Target, a type II toxin-antitoxin system RelE/ParE family toxin from Chitinophagaceae: MKRFKIIVSSSALTDVKEAAQWYHSQQKGLGKKFKEDIKLAISSIALNPFFASVKYENIRTVSCKHFPYSIHFEIDKPAKTVRITAVFHFNRKPFWLKDSGTI

Starting binder, a nanobody (VHH): QVQLQESGGGLVQPGGSLRLSCAASGSTSSILLMGWYRQAPGKQREQVATITPDDYTNYADSVKGRFTISRDNAKNTVYLQMNSLKPEDTAVYYCNAYYLDDSGLSADSWGQGTQVTVSS

Here is the predicted structure of the unmutated complex.
């Protein structure tokens, strides 16, 4: 099989849950649509995580198709595993990037 | 957590057609990818076709143009339409679901398999 194993960190699971709850509070069914967008992005990562460029050290990001969120992940190539570390709104910097200062 | 039930296998003549079905149940909202795999006697299991939740498909080179993977509106059932069947397509066909469990780990679920035999 060519697909990568996925491990979603506890913090990333929380990110998704909180964002989905917020979207649900805005409109019925919007939280479900958000989670579907996350699922699509994770599916694409599992098939070929290398299509996304490295943004910081070994961290890559993939933008969701419909929602303004990015999935942050790292690849363990020997283990053929992707670890999803965060799911952030586009305007949010990962805490580990704060010292870099600029894009 | 995801259970799969295949159907539609059988005996068919070369050039014939079959349609395989795979119904998923359980935690189906966690499915990242579904697909069909096959294993002939003495061979390794090989990927035949896969489909994403947004209908992006991939095919093995040996089946392109002859086989079509699809899913229904409920997105809990996938189909494999197999046309222009050849003796080389003879195998046990397995449905696969690739999904995230409650802990955020990916996992596979496999059906029991359905036999396809292409022979005159």
């Amino acid at each position: 099989m060519k697909r990568f194993k996925i491990i979603v960190s506890s913090s990333a699971l929380t990110d998704v849950k909180e964002a989905a709850q917020w979207y649900h509070s805005q409109q019925k069914g919007l939280g479900k649509k958000f989670k579907e967008d996350i699922k699509l992005a994770i599916s694409s990562i599992a098939l070929n995580p290398f299509f996304a460029s490295v943004k910081y050290e070994n961290i890559r990001t993939v933008s969701c198709k419909h929602f303004p969120y990015s999935i942050h992940f790292e690849i363990d190539k020997p283990a053929k595993t992707v670890r999803i570390t965060a799911v952030f709104h586009f305007n949010r910097k990962p805490f580990w990037l704060k010292d870099s200062g600029t894009i | 957590q995801v259970q799969l039930q295949e159907s539609g296998g059988g005996l068919v003549q070369p050039g014939g057609s079959l349609r395989l079905s795979c119904a998923a149940s359980g935690s189906t909202s966690s499915i990242l990818l579904m697909g069909w795999y096959r294993q002939a006697p003495g061979k390794q299991r090989e990927q035949v076709a896969t489909i994403t939740p947004d209908d992006y498909t991939n095919y093995a080179d040996s089946v392109k143009g002859r086989f079509t993977i699809s899913r229904d509106n409920a997105k809990n059932t996938v189909y494999l339409q197999m046309n222009s069947l050849k003796p080389e397509d003879t195998a046990v066909y397995y449905c696969n679901a690739y999904y995230l469990d409650d802990s955020g780990l990916s996992a596979d679920s496999w059906g029991q398999g359905t036999q396809v035999t292409v022979s005159s």

The site comprised a target strand (Lys5 to Val8), the loop preceding it (Arg3, Phe4) and a helical face running from Lys39 to Leu47, with Leu13 and Lys65 nearby. The binder's CDR3 lay along the strand, while CDR1 and CDR2 met the helix. Residues are numbered sequentially along each chain, without an antibody numbering scheme. All structures and effects described here were computed, and none was measured. Each mutant was made from, and compared with, the best binder so far, called the parent.

Predicted binding after Asn96→Gly and Leu100→Asp deteriorated sharply. In the parent's CDR3, Asn96 hydrogen-bonded to target Arg3, and Leu100 rested against target Ile6, Val8 and Ile42. The mutant could not be placed reliably on the target. Losing a hydrogen bond and putting a charge into a hydrophobic patch could each have contributed.

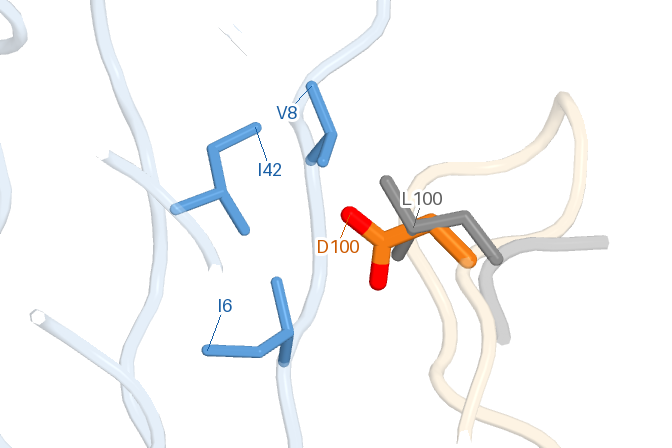
Leu100→Asp superimposed on the parent's pose near target Ile6, Val8 and Ile42, with the old side chain gray, the new one orange and target residues blue. Only one of the repeated predictions is pictured each time, with dashes for its possible hydrogen bonds; the text counts only contacts that most of the models share.

Under Leu32→Asp and Asn58→Leu, the modelled interface became much weaker. Leu32 in CDR1 had lain against target Ile42 and Ser43, with a backbone hydrogen bond to the latter, whereas Asn58 in CDR2 had no persistent contact. No dependable binding mode emerged. A carboxylate beside Ile42 was the likelier cause, although the mutations were not separated.

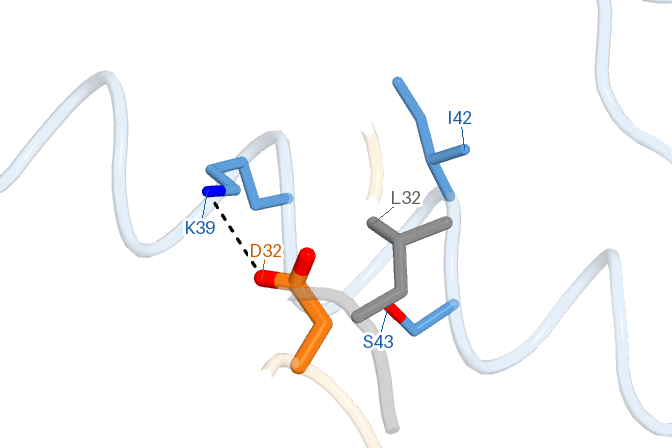
Leu32→Asp with target Lys39, Ile42 and Ser43.

Asn96→Ile with Ser103→Arg was expected to weaken the complex greatly. Isoleucine could not replace the side-chain hydrogen bond from Asn96 to target Arg3, and a long cation took the place of a CDR3 serine that had only grazed target Val8 and Leu13. The mutant's position remained uncertain. Both mutants lacking Asn96 had fared badly, but each carried another change.

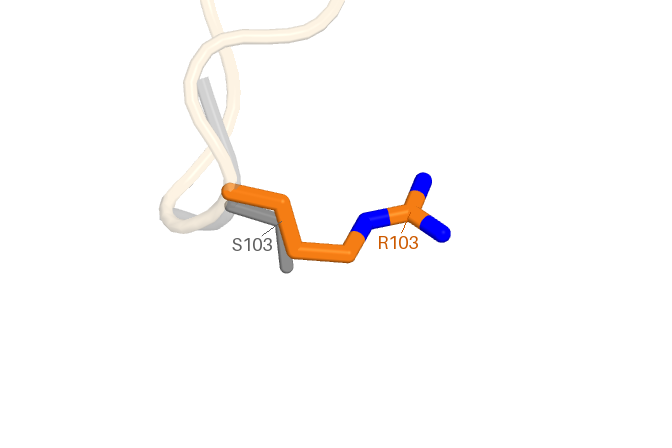
Ser103→Arg superimposed on the parent's pose, with no target residue near enough to be drawn.

Relative to the parent, Tyr98→His and Leu100→Asn made the predicted interaction far weaker. Tyr98 in CDR3 had leaned on target Arg3 and hydrogen-bonded to the backbone of target Phe4. The mutant had no well-defined orientation. Histidine may have been too short for that bond, and asparagine, though uncharged, was probably a poor match for the hydrophobic patch under Leu100.

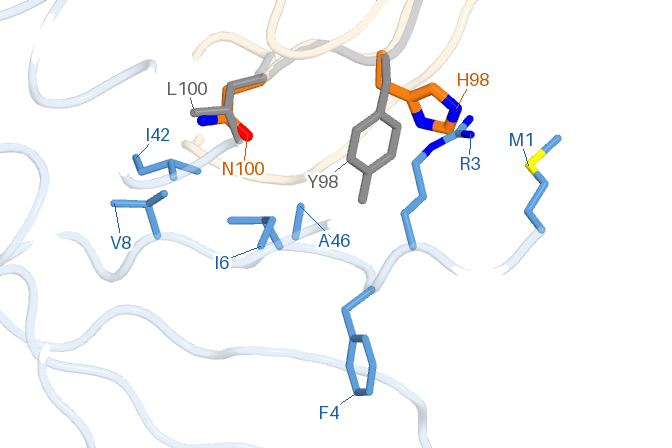
Tyr98→His and Leu100→Asn superimposed on the parent's pose, with target residues including Arg3, Phe4, Ile6, Val8 and Ile42.

Carrying Thr52→Asn and Leu105→Ile, the modelled complex appeared more stable than the parent. In CDR2, Thr52 had brushed target Ser43 and Leu47, and Asn52 brushed Leu40 and Ser43. In CDR3, Leu105 had packed against target Ile7, while Ile105 made only light contact with Lys5, Ile6 and Ile7. These contacts did not explain the gain, which may have arisen elsewhere: binder Leu32 reached target Lys39, and binder Asp54 formed a salt bridge with target Lys65. This mutant became the parent.

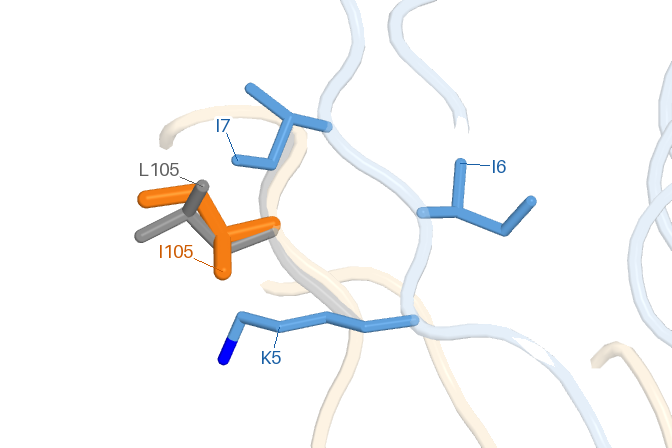
Leu105→Ile with target Lys5, Ile6 and Ile7.

Tyr98→Phe with Asp108→Thr was a large predicted loss for binding. Phe98 still lay against target Arg3 and also met Ala46, but lacked the hydroxyl that had bonded to the target backbone. In CDR3, Asp108 had formed a salt bridge with target Arg3, and Thr108 made no lasting contact. New packing of binder Leu33 against that arginine apparently did not make up for the lost polar interactions.

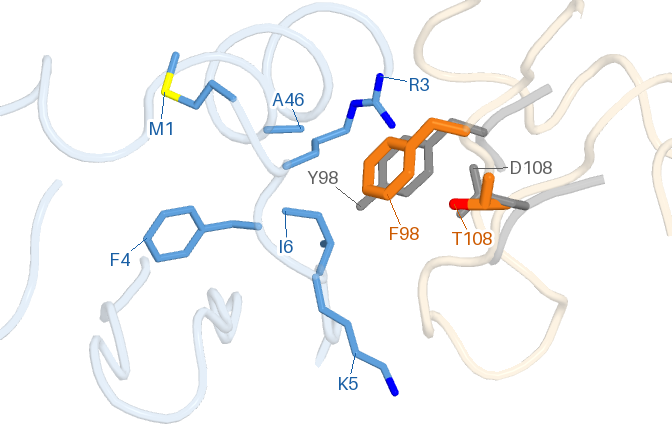
Tyr98→Phe and Asp108→Thr with target residues including Arg3, Phe4 and Ala46.

Computed binding after Gly104→Tyr deteriorated. This CDR3 position kept its backbone hydrogen bond with target Val8, and the new ring packed against Val8 and Leu13. Binder Ile105 also settled against target Lys5 and Ile7, while binder Leu32 lost its backbone bond to target Ser43. The added contact thus brought no benefit, possibly because the loop needed the conformational freedom of glycine.

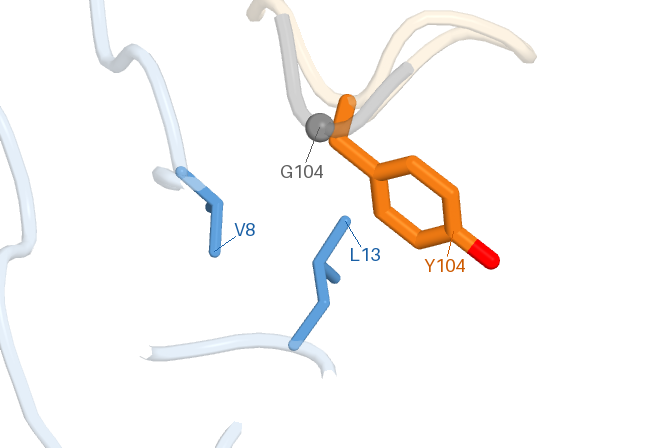
Gly104→Tyr with target Val8 and Leu13.

Under Leu33→Phe and Ser106→His, the predicted interface became much weaker. Leu33 in CDR1 had rested on target Leu47. Ser106 in CDR3 had packed against target Ile6 and hydrogen-bonded to its backbone through both main chain and side chain. No credible complex was obtained, and either ring may have been too bulky for its position.

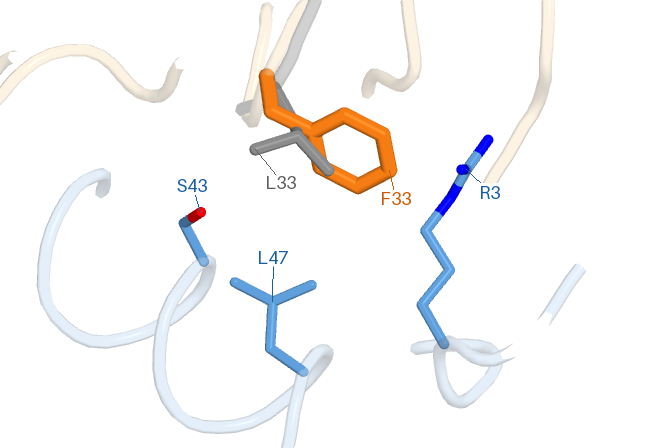
Leu33→Phe superimposed on the parent's pose, with target Arg3, Ser43 and Leu47.

Ser106→Gly was expected to strengthen the complex. Glycine gave up the serine's side-chain contacts but kept the main-chain hydrogen bond with target Ile6. Binder Tyr98 now packed against Ile6 and bonded to its backbone instead of that of Phe4, suggesting that removing the side chain had made room for it. Binder Leu33 gained contact with target Ala46, and binder Asn52 hydrogen-bonded to target Ser43. Binder Leu32 lost its contact with target Lys39 and its bond to Ser43, so that bond was apparently dispensable. The mutation was carried forward.

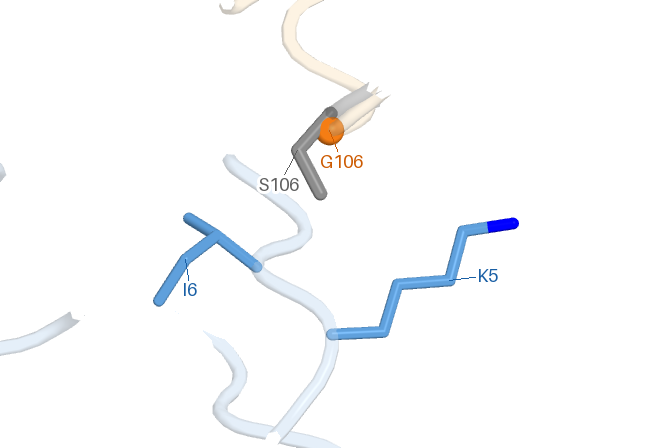
Ser106→Gly with target Lys5 and Ile6.

Relative to this parent, Ile31→Glu and Tyr98→Glu made the computed interaction far weaker. Ile31 in CDR1 had only skimmed target Lys39, whereas Tyr98 had sat against target Arg3, Ile6 and Ala46. Although both glutamates were introduced near positive charges, the mutant found no clear binding mode. Charge complementarity probably could not substitute for the tyrosine's ring and backbone bond.

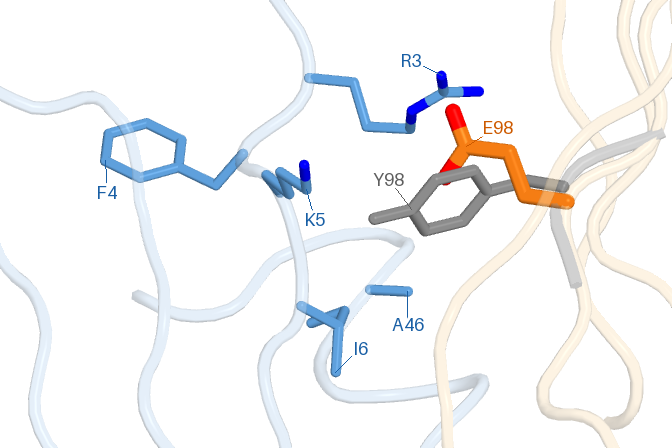
Tyr98→Glu superimposed on the parent's pose, with target residues including Arg3, Ile6 and Ala46.

Carrying Leu33→Thr and Asp54→Arg, the predicted complex appeared less stable than the parent. The shorter Thr33 made only glancing contact with target Ser43, Ala46 and Leu47, where leucine had packed against the latter two. In CDR2, Arg54 kept the contact with target Leu40 but replaced the salt bridge to target Lys65 with a nearby like charge. Looser packing and repulsion were both plausible causes.

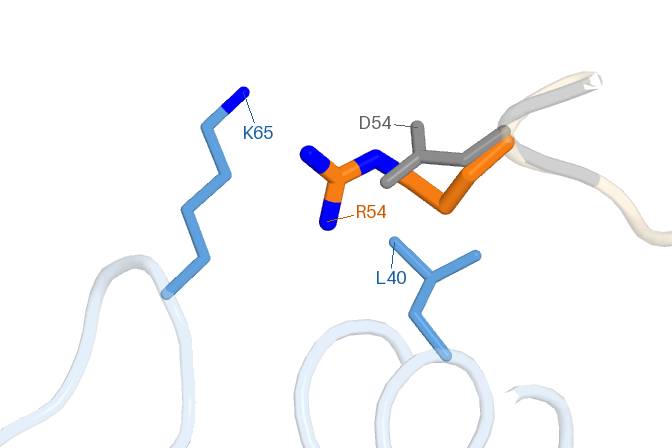
Asp54→Arg with target Leu40 and Lys65.

Asp54→Tyr with Gly104→Ile was a large loss for modelled binding. Asp54 had contacted target Leu40 and Lys65, and Gly104 had paired with the backbone of target Val8. The mutant could not be positioned with any certainty. A β-branched residue may have strained the loop at 104, consistent with the earlier tyrosine there, but an effect of Tyr54 could not be excluded.

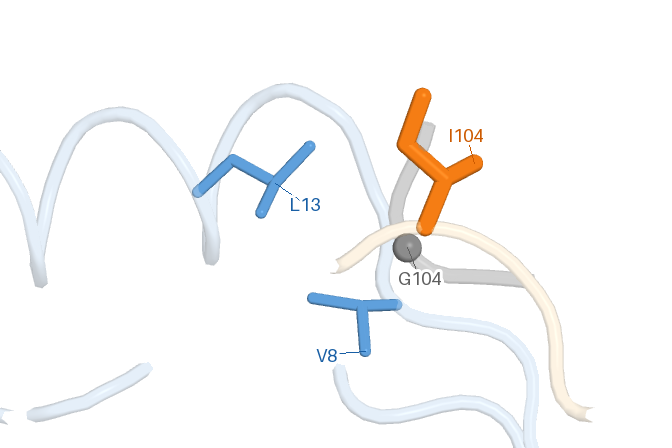
Gly104→Ile with target Val8 and Leu13.

Predicted binding after Leu33→Ile and Asp54→Ile deteriorated greatly. Ile33 stayed on target Leu47 but exchanged Ala46 for Arg3. Ile54 remained against target Leu40 without the salt bridge to Lys65, and binder Asn52 lost its hydrogen bond to target Ser43. β-Branching at either position may have disturbed the fit to the helix, though the contacts did not fully account for so large a drop.

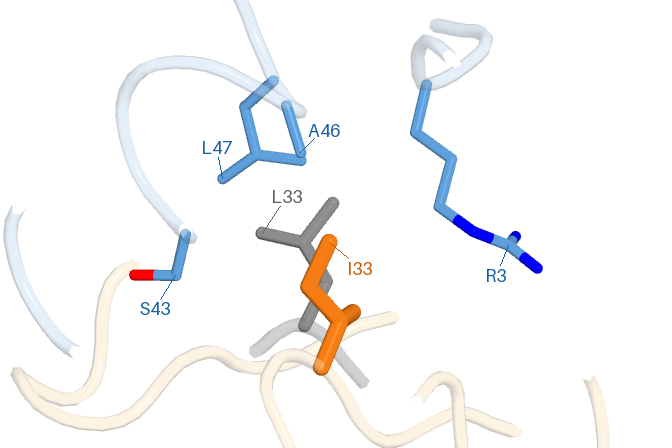
Leu33→Ile with target Arg3, Ser43, Ala46 and Leu47.

Under Asp54→Leu and Asn58→Val, the modelled interface became stronger. Leu54 packed against target Leu40 and gave up the salt bridge to Lys65, which was therefore not essential. Asn58 had by this stage come to lie against target Leu47 and bond to its backbone, and Val58 kept only the packing. Binder Thr50 also gained contact with target Leu47, and binder Ile105 with target Ile7. Better hydrophobic cover of the two target leucines may have outweighed the polar losses. Both mutations were retained, with neither tested alone.

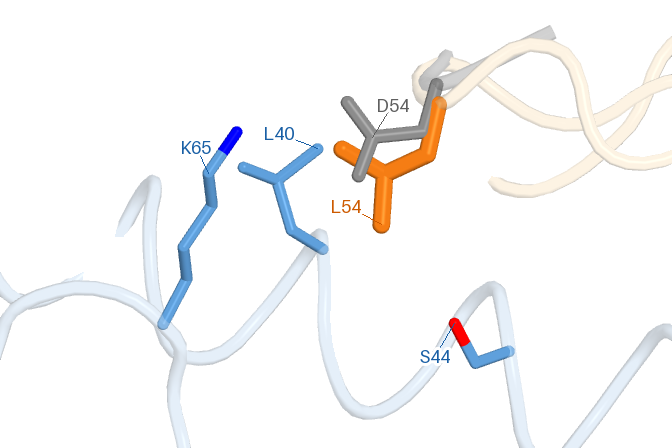
Asp54→Leu with target Leu40, Ser44 and Lys65.

Tyr98→Phe with Gly104→Asp was expected to weaken the complex severely. The pair removed the hydroxyl that had bonded to the backbone of target Ile6 and introduced a charge beside target Val8. The resulting placement was unreliable. Either change could have been responsible, since earlier replacements at both positions had accompanied losses.

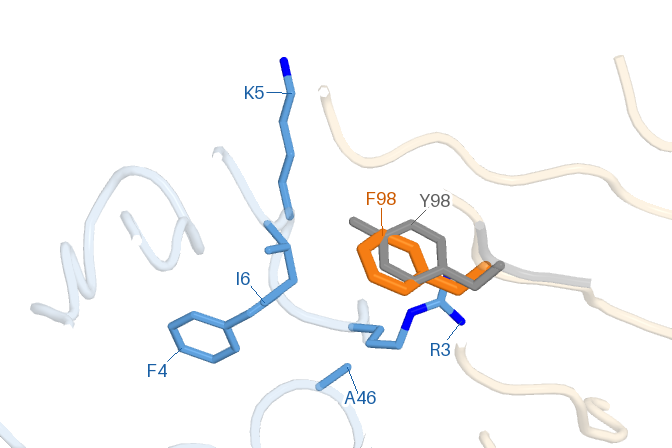
Tyr98→Phe with target residues including Arg3, Ile6 and Ala46.

Relative to the parent, Tyr98→Arg and Asp108→Asn made the predicted interaction far weaker. Both original residues had engaged target Arg3, the tyrosine by packing and the aspartate through a salt bridge. No convincing arrangement of the complex was found. Adding a positive charge beside that arginine while removing its negative partner was probably unfavorable.

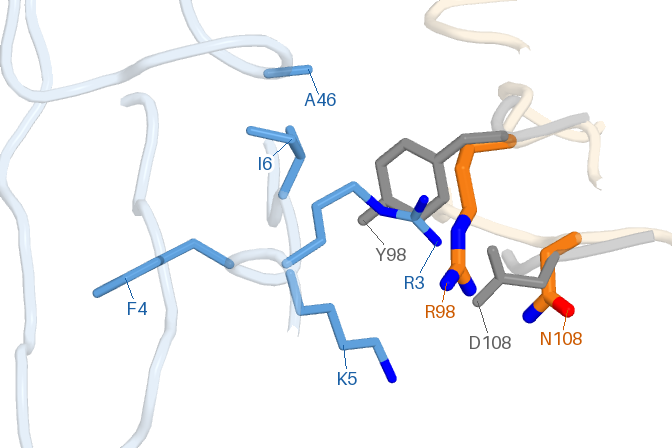
Tyr98→Arg and Asp108→Asn superimposed on the parent's pose, with target residues including Arg3, Ile6 and Ala46.

Carrying Pro53→Gly, the modelled complex appeared about as stable as the parent. Pro53 in CDR2 had packed against target Leu40 and Ser43, which glycine touched only lightly, and binder Ile105 lost its packing with target Ile7. These contacts seemed to contribute little. The parent was kept.

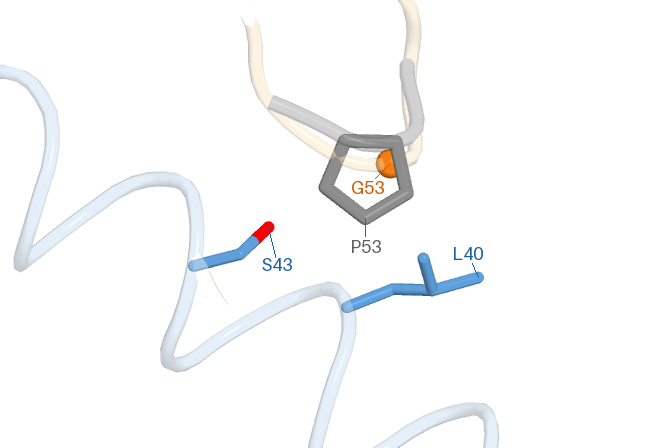
Pro53→Gly with target Leu40 and Ser43.

Thr50→Val with Tyr56→Phe was predicted to be roughly binding-neutral. Each mutation removed a hydroxyl from CDR2. Val50 rested on target Leu47 as threonine had, and Phe56 grazed Leu47 where tyrosine had grazed both Ser44 and Leu47. Neither hydroxyl had formed a steady hydrogen bond with the target, which probably explained the tolerance. The mutations were not adopted.

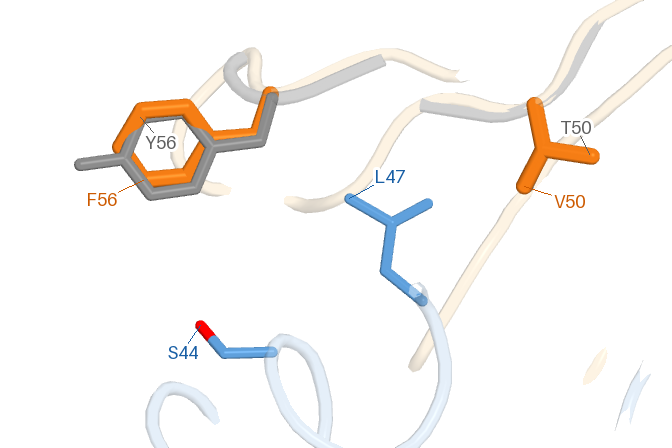
Thr50→Val and Tyr56→Phe with target Ser44 and Leu47.

The best design overall carried Thr52→Asn, Asp54→Leu, Asn58→Val, Leu105→Ile and Ser106→Gly. It was predicted to bind far better than the starting nanobody, with a well-defined interface.

Final binder: QVQLQESGGGLVQPGGSLRLSCAASGSTSSILLMGWYRQAPGKQREQVATINPLDYTVYADSVKGRFTISRDNAKNTVYLQMNSLKPEDTAVYYCNAYYLDDSGIGADSWGQGTQVTVSS

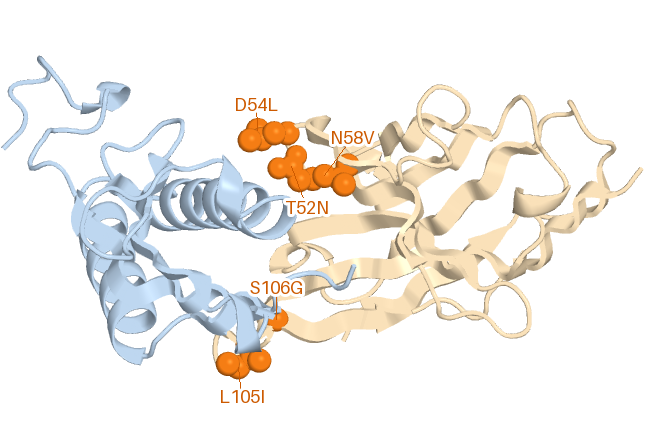
The final complex, with the target pale blue, the binder pale orange and side chains that differ from the start shown as orange spheres.

Along the target strand, the predictions favored backbone pairing by binder Gly104 and Gly106 with target Val8 and Ile6, and a hydrophobic side chain at binder position 100 covering target Ile6, Val8 and Ile42. Around target Arg3, they favored hydrogen bonds from binder Tyr37 and Asn96, a negative charge at 108, and a tyrosine at 98 that also bonded to the backbone of target Ile6. On the helix, they favored mainly aliphatic packing: binder Leu32 on target Ile42, Leu33 on Ala46 and Leu47, Leu54 on Leu40, and Val58 on Leu47, with binder Asn52 hydrogen-bonding to target Ser43 and Ser44. Binder positions 50, 53 and 56 tolerated the changes tried.

The predictions disfavored polar or charged replacements for binder Leu32 and Leu100, side chains at 104, bulk at 106, positive charge near target Arg3 or Lys65, and every tested replacement of binder Leu33, Asn96, Tyr98 and Asp108. Most of this evidence came from paired mutations, and only the preferences for glycine over tyrosine at 104 and over serine at 106 were isolated.